# Substitutions in an antibody Fv against a phosphopantetheine-binding protein

The site on this phosphopantetheine-binding protein from Bacillota posed a problem of mixed chemistry: leucine, isoleucine and valine side chains lay among acidic and small polar residues, across helices and loops. A binder had to accommodate both kinds of surface at close quarters. All complexes described here were modeled, and the binding outcomes drawn from them are predictions rather than measurements.

Target sequence, possibly one domain of the protein: MKMQRETIRQKVQEIAGKLFINTEPLEGAPDNFVHTYRMTSIDVLEFLLAIESEYEFEFEDDCLNENTLTDLNLLLNLIEAALKKRIVL

Starting Fv: VH: QVQLVQSGAEVKKPGSSVKVSCKASGGTSKIYVISWVRQAPGQGLEWMGGILPVLNLANYAQKFQGRVTITADESTSTAYMELSSLRSEDTAVYYCARLKLVNGAHFLDVWGKGTTVTVSS VL: QSVLTQPPSVSAAPGQKVTISCSGSSSLGDDFRVSWYQQLPGTAPKLLIYDNNKRASGIPDRFSGSKSGTSATLGITGLQTGDEADYYCGTLDTISGNEIVFGGGTKLTVL

Here is the predicted structure of the unmutated complex.
Amino acid sequence: MKMQRETIRQKVQEIAGKLFINTEPLEGAPDNFVHTYRMTSIDVLEFLLAIESEYEFEFEDDCLNENTLTDLNLLLNLIEAALKKRIVL
Amino acid sequence: QVQLVQSGAEVKKPGSSVKVSCKASGGTSKIYVISWVRQAPGQGLEWMGGILPVLNLANYAQKFQGRVTITADESTSTAYMELSSLRSEDTAVYYCARLKLVNGAHFLDVWGKGTTVTVSS
Amino acid sequence: QSVLTQPPSVSAAPGQKVTISCSGSSSLGDDFRVSWYQQLPGTAPKLLIYDNNKRASGIPDRFSGSKSGTSATLGITGLQTGDEADYYCGTLDTISGNEIVFGGGTKLTVL
């Protein structure tokens, strides 16, 4: 799972970079993508949808909050948990 | 089953400000954007901006930058739109509406009934 | 220079079919997604169609949408006098900073 986590991190970073290619990234909070890309309310929705589409799952509403939306490590925990559920048939 | 309930009509003088509220009820999701759309008499719809309440993160149409402030109180499921330095041209019905995102499509699926703001001297 | 352009009005008799066009400016490209809204006199807008051709919950199948390139169309068959309303198309404009934009509206008169 640790090797898959780095792959997921790189993909999520790539998704953000492609969605916000015209935005010069801010420094100082590398794990807070809302800050880094100066995301608007609509940008956050597009970012979450792109992740859901990449990994073919839906985020559970009660897991999405200010902390998980502003800390990449917490967001990666949610993605990993969703992927582990897909193994249990 | 989500409903958006707006505050009542307002009559204002030029140069003042107005603050309209929009309370969401009947939904369970914390991830949504409440948009504000206005319509002057006999005119079309203009999107003013929106807010993601969970982050208190607003965005604004370029036309309204600097005059509109959109805020939210997540504990009461209420969004607010405040328009300052009112002019007679700001006489309009102000709607709130929920922005939904499905498979990359953005659309306003639930609308409030509107709040009439009249600006007259 | 409107991002979305609609005819100002259309009319048809009860029972007939009508179409309402919505043309996107070239700056949107051809992959933008269109939604359609009905505004009955004195009421708030109501969603009819999203994602170009999907009906909102409770919307009868005589309302339809399509899109080809930068041109979208709302179709209404079996016109009823209760369909007399203003109709707006809408989309997300990603060029100007992710704003929702609407067409100017089309007034449908049922004669």

Residues are numbered sequentially along each chain, without an antibody numbering scheme, and binder residues are marked VH or VL. Each round was built on and compared with the parent, the best design up to that point.

At the start, VH W47, VH L99, VL L92 and VL N98 surrounded target I42. VH V33 and L52 lay against target S41, to which VH N59 formed a hydrogen bond.

## Round 1: VH L55I

VH L55I, in CDR-H2, was expected to leave affinity essentially unchanged. The leucine had rested on target E66 and L69, and the isoleucine kept these neighbors while adding V44 and N65. The longer set of contacts brought no evident advantage, so the starting design remained the parent.

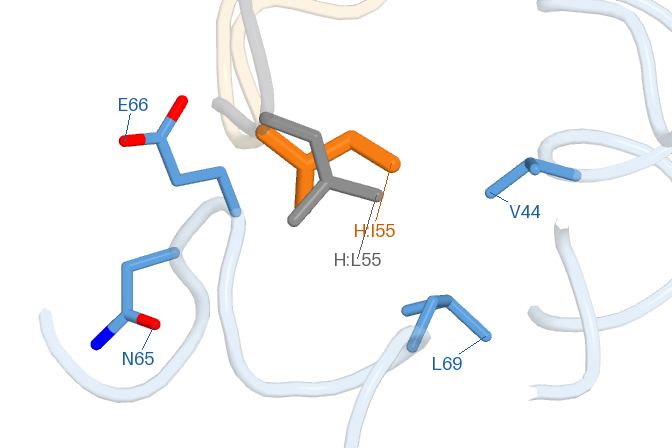
VH L55I beside target V44, N65, E66 and L69, with the old binder laid onto the new pose, the old side chain gray, the new one orange and target residues blue. Throughout, dashed lines are the polar contacts of just the one model drawn; the text follows the consensus of the predictions, so the two can differ.

## Round 2: VH S29R + L55I

Combining VH S29R with L55I was expected to enhance affinity. In CDR-H1, the serine had only grazed target D61. The arginine formed salt bridges with target E52 and E58 and a hydrogen bond to the backbone of target F59, while VH I55 lay against target V44, N65 and E66.

Since L55I alone had been neutral, the gain probably came from the arginine, whose length and positive charge suited this acidic patch. Both substitutions were carried forward.

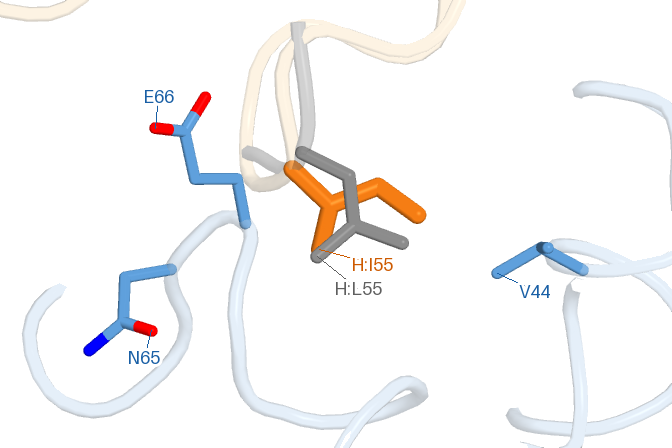
VH L55I with target V44, N65 and E66, the old binder laid onto the new pose.

## Round 3: VH R29S + H106Y

A reduction in affinity was expected from VH R29S + H106Y. Restoring serine removed the salt bridges and backbone hydrogen bond, leaving no stable contact in their place. In CDR-H3, the histidine had been marginal to the interface, whereas the tyrosine touched target I42 and hydrogen-bonded to E46.

Loss of the arginine was the likelier cause, given round 2, although the tyrosine's own effect was not isolated. Neither substitution was kept.

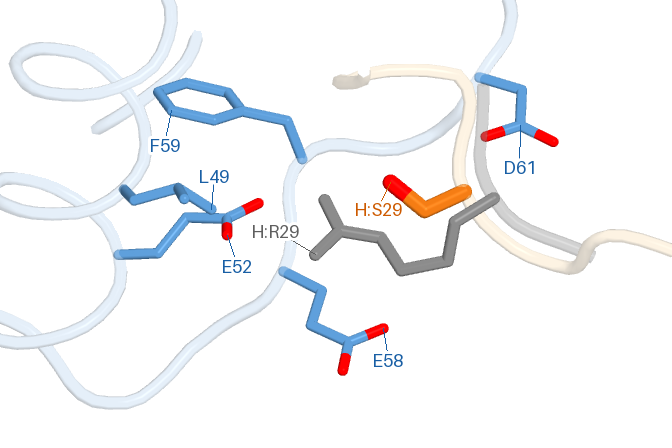
VH R29S near target L49, E52, E58, F59 and D61.

## Round 4: VH L52Y + L57N

With VH L52Y + L57N, both in CDR-H2, expected affinity stayed about level. The tyrosine retained the leucine's contacts with target S41 and V44 and extended to L48 and L69. The asparagine exchanged packing on target T40, S41 and V44 for hydrogen bonds to the backbone of M39 and S41.

Nearby, VH V54 and I55 lost some packing, while CDR-H1 gained contacts. These changes may have canceled out, and the parent was retained.

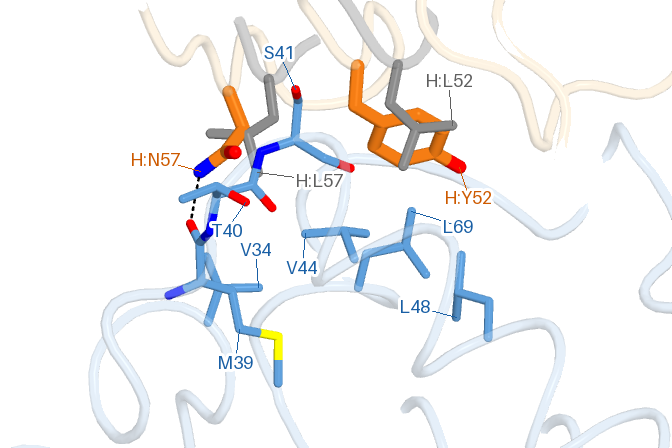
VH L52Y + L57N among target M39, T40, S41, V44, L48 and L69.

## Round 5: VH G50R

VH G50R was expected to reduce affinity sharply. The CDR-H2 glycine had scarcely met target S41; the arginine hydrogen-bonded to it and touched I42. However, VL N98 lost its hydrogen bond to target D43, and VH L57 came away from target V44. A large, charged side chain probably crowded this central position, and it was discarded.

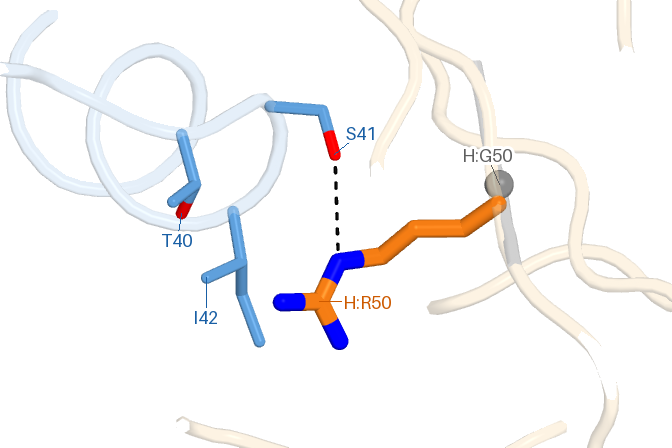
VH G50R next to target T40, S41 and I42.

## Round 6: VH K30Y

Expected affinity fell with VH K30Y, in CDR-H1. Like the lysine, the tyrosine leaned on target D61 and hydrogen-bonded to it through the backbone. The neighboring VH R29, though, lost its bond to the backbone of target F59. That loss, or the removal of a positive charge from an acidic neighborhood, could explain the result. Lysine stayed.

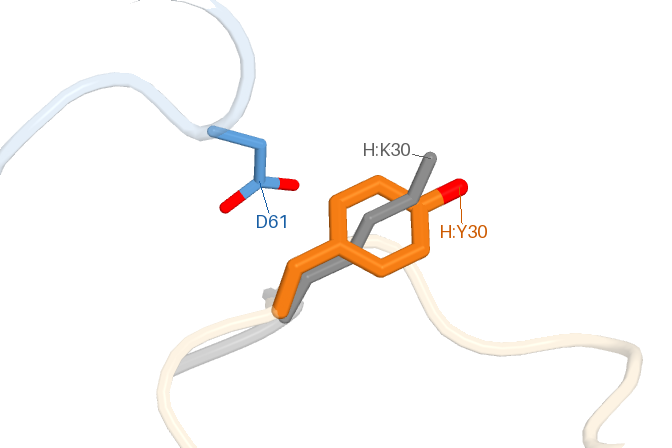
VH K30Y alongside target D61.

## Round 7: VH N59R

For VH N59R, the expectation was a large reduction in affinity. The CDR-H2 asparagine had sat against target T40 and hydrogen-bonded to S41. The arginine variant could not be placed reliably, so its contacts were unknown. A much longer side chain may not have fitted there, and the parent was unchanged.

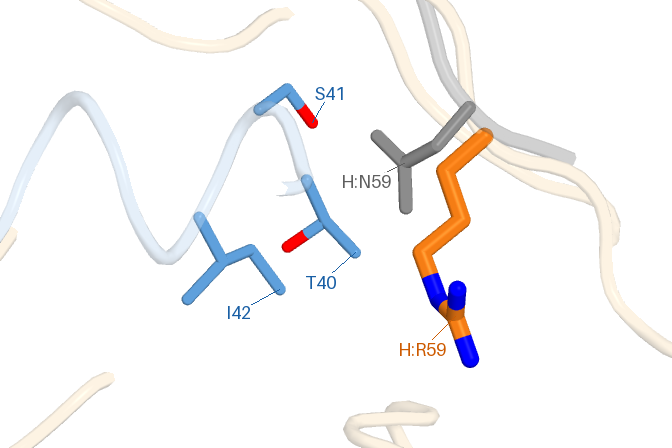
VH N59R with target T40, S41 and I42.

## Round 8: VH I51W

VH I51W, also in CDR-H2, was expected to reduce affinity. Both isoleucine and tryptophan made only glancing contact with target S41. Elsewhere, VH I31 gained contact with target L48 and L49, and VH W47 with target I42. The contacts did not explain the decline, and the substitution was dropped.

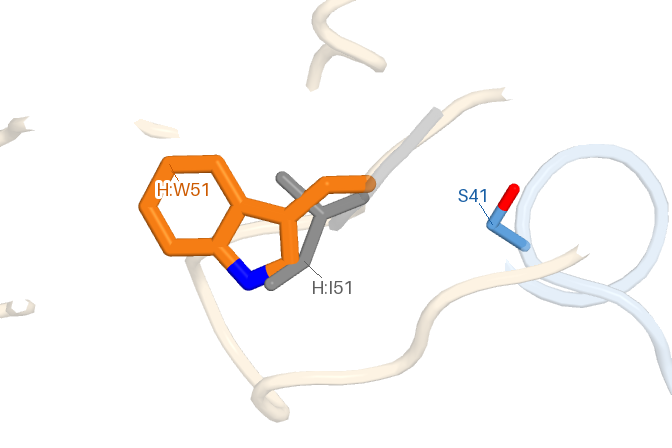
VH I51W near target S41.

## Round 9: VH N59F

Reduced affinity was expected for VH N59F. Phenylalanine preserved the contact with target T40, but its ring could not replace the hydrogen bond to S41. VH R29 also lost its bond to the target backbone. Together with round 7, this suggested that the position suited a compact polar side chain. Asparagine was kept.

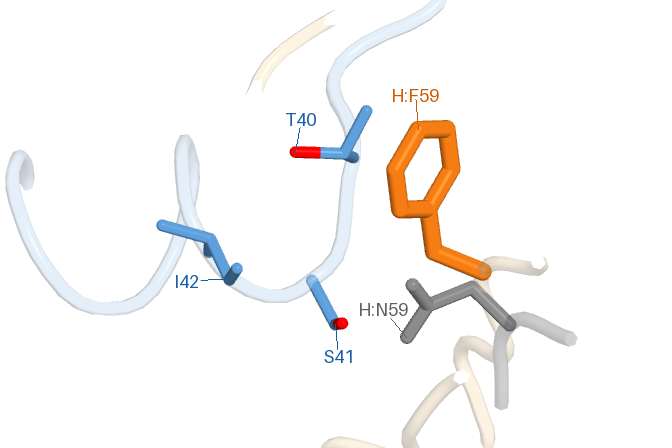
VH N59F beside target T40, S41 and I42.

## Round 10: VH I31E

The CDR-H1 substitution VH I31E was expected to lower affinity. Isoleucine had touched target L64. Glutamate touched both L48 and L64, but brought its negative charge close to target E52. Repulsion, along with the cost of holding a carboxylate against leucines, probably outweighed the added packing. The parent stood.

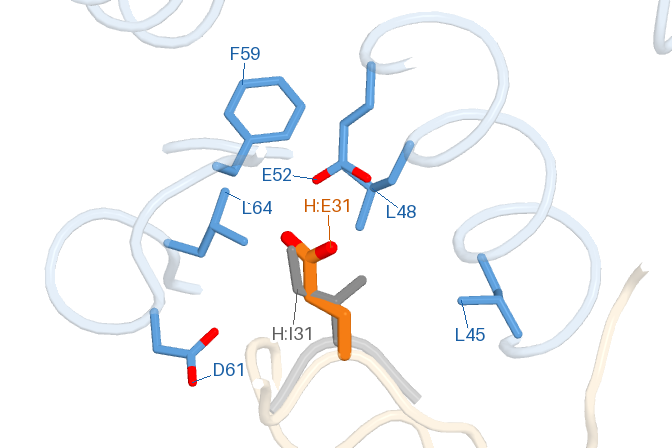
VH I31E among target L45, L48, E52, F59, D61 and L64.

## Round 11: VH L101I

An enhancement in affinity was expected from VH L101I, in CDR-H3. The parent's leucine had contacted target E46 and L49, and isoleucine added L45. VH H106 also gained a hydrogen bond to target E46, although VL L92 left target I42. Branching closer to the backbone may have fitted this helical surface better. This design became the parent.

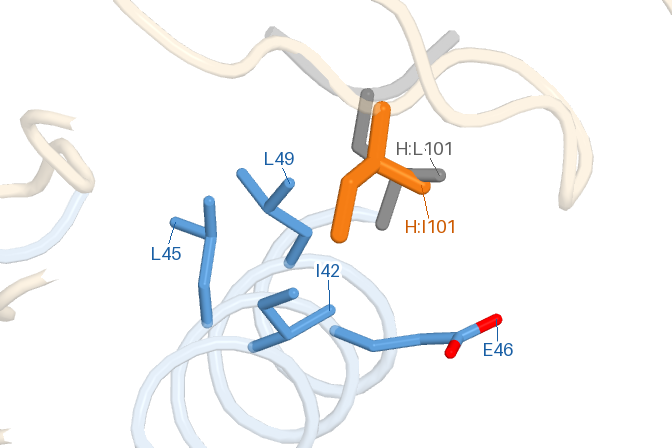
VH L101I against target I42, L45, E46 and L49.

## Round 12: VH R29F + I55H

VH R29F + I55H was expected to reduce affinity greatly. Phenylalanine could not form the arginine's salt bridges to target E52 and E58, and histidine put a polar ring where isoleucine had met target V44, N65 and E66. The model gave no dependable placement for either new residue, and their effects could not be separated. Both were rejected.

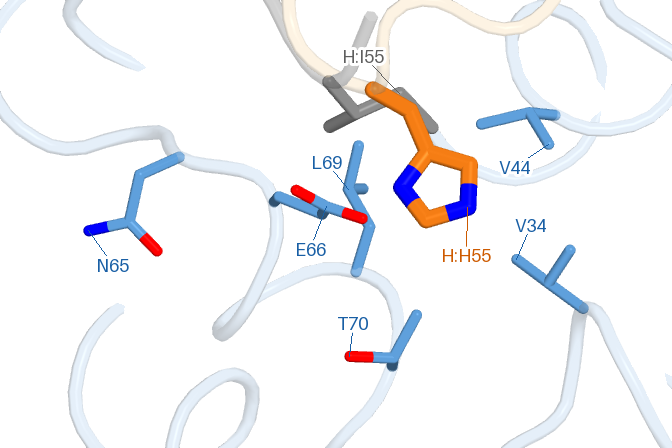
VH I55H with target V44, N65, E66 and L69.

## Round 13: VH I55S

With VH I55S, affinity was expected to decline. Serine gave up the isoleucine's contacts with target V44, N65 and E66 and touched only L69. Because leucine and isoleucine had performed alike, the position appeared to need nonpolar bulk more than one exact shape. Isoleucine remained.

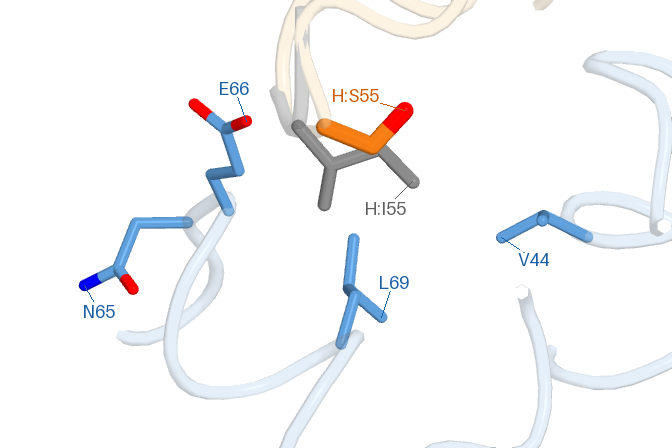
VH I55S near target V44, N65, E66 and L69.

## Round 14: VH L52P

A steep reduction in affinity was expected for VH L52P. Proline stayed against target S41 but traded V44 for L45, and VH L57 lost contact with target T40 and S41. Tyrosine had been tolerated here alongside L57N, so the trouble was plausibly proline's short reach or its constraint on the CDR-H2 backbone. It was not kept.

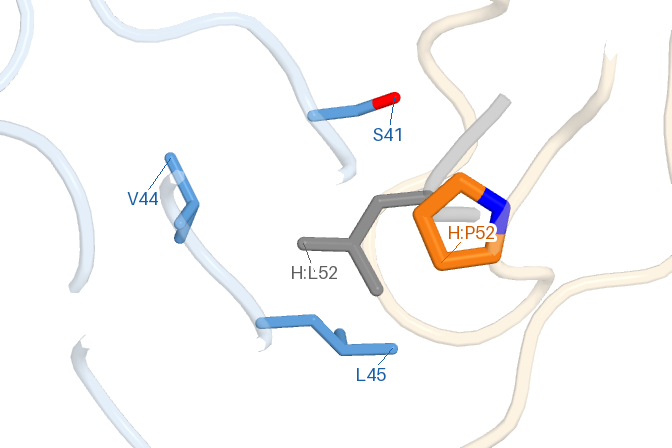
VH L52P beside target S41, V44 and L45.

## Round 15: VH I31L

VH I31L was expected to enhance affinity. The parent's isoleucine had lain against target F59 and L64 in the loops, whereas leucine settled on helical L45 and L48. VH I101 lost its contact with target L49. Glutamate had also reached L48, so the benefit probably depended on covering this patch with an uncharged, nonpolar side chain. The substitution was kept.

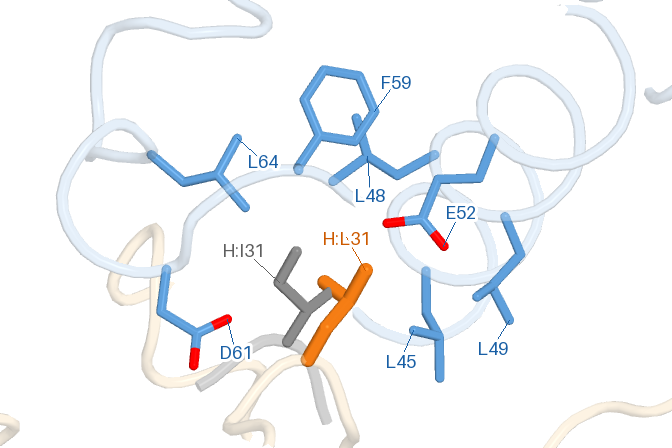
VH I31L among target L45, L48, L49, E52, F59, D61 and L64.

## The final design

The best design carried VH S29R + I31L + L55I + L101I, with VL unchanged. Its interface was modeled with confidence, and its expected affinity was far above that of the starting Fv.

Final Fv: VH: QVQLVQSGAEVKKPGSSVKVSCKASGGTRKLYVISWVRQAPGQGLEWMGGILPVINLANYAQKFQGRVTITADESTSTAYMELSSLRSEDTAVYYCARLKIVNGAHFLDVWGKGTTVTVSS VL: QSVLTQPPSVSAAPGQKVTISCSGSSSLGDDFRVSWYQQLPGTAPKLLIYDNNKRASGIPDRFSGSKSGTSATLGITGLQTGDEADYYCGTLDTISGNEIVFGGGTKLTVL

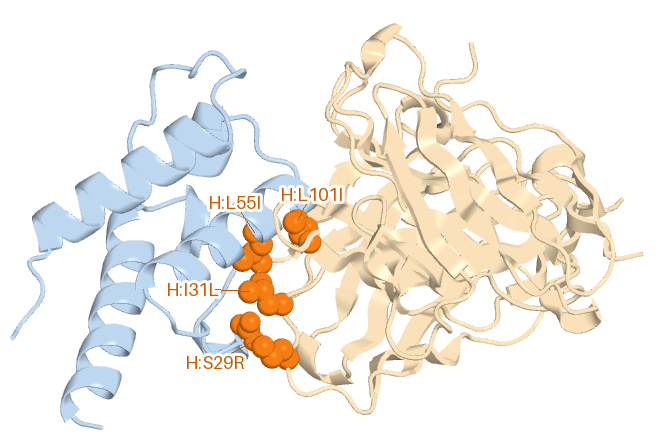
The final complex, with the target pale blue, the binder pale orange and side chains that differ from the start as orange spheres.

## What the predictions favored

The predictions favored aliphatic cover for the target's nonpolar helical surface: leucine at VH 31 on target L45 and L48, and isoleucine at VH 101 on target L45. Target V44 was covered by VH L52, I55 and L57, with leucine or isoleucine acceptable at VH 55. VH V33 and L99, never varied, met target L45 and I42, respectively.

Around this core, they favored arginine at VH 29 for target E52 and E58, lysine at VH 30 beside target D61, and asparagine at VH 59 for target S41. The final model also had hydrogen bonds from VH N56 to target E66, VH H106 to target E46 and VL N98 to target D43.

The predictions argued against negative charge at VH 31, arginine at VH 50, tryptophan at VH 51, proline at VH 52, serine at VH 55 and large side chains at VH 59. Extra contacts alone were a poor guide, particularly when they came at the expense of existing hydrogen bonds or salt bridges.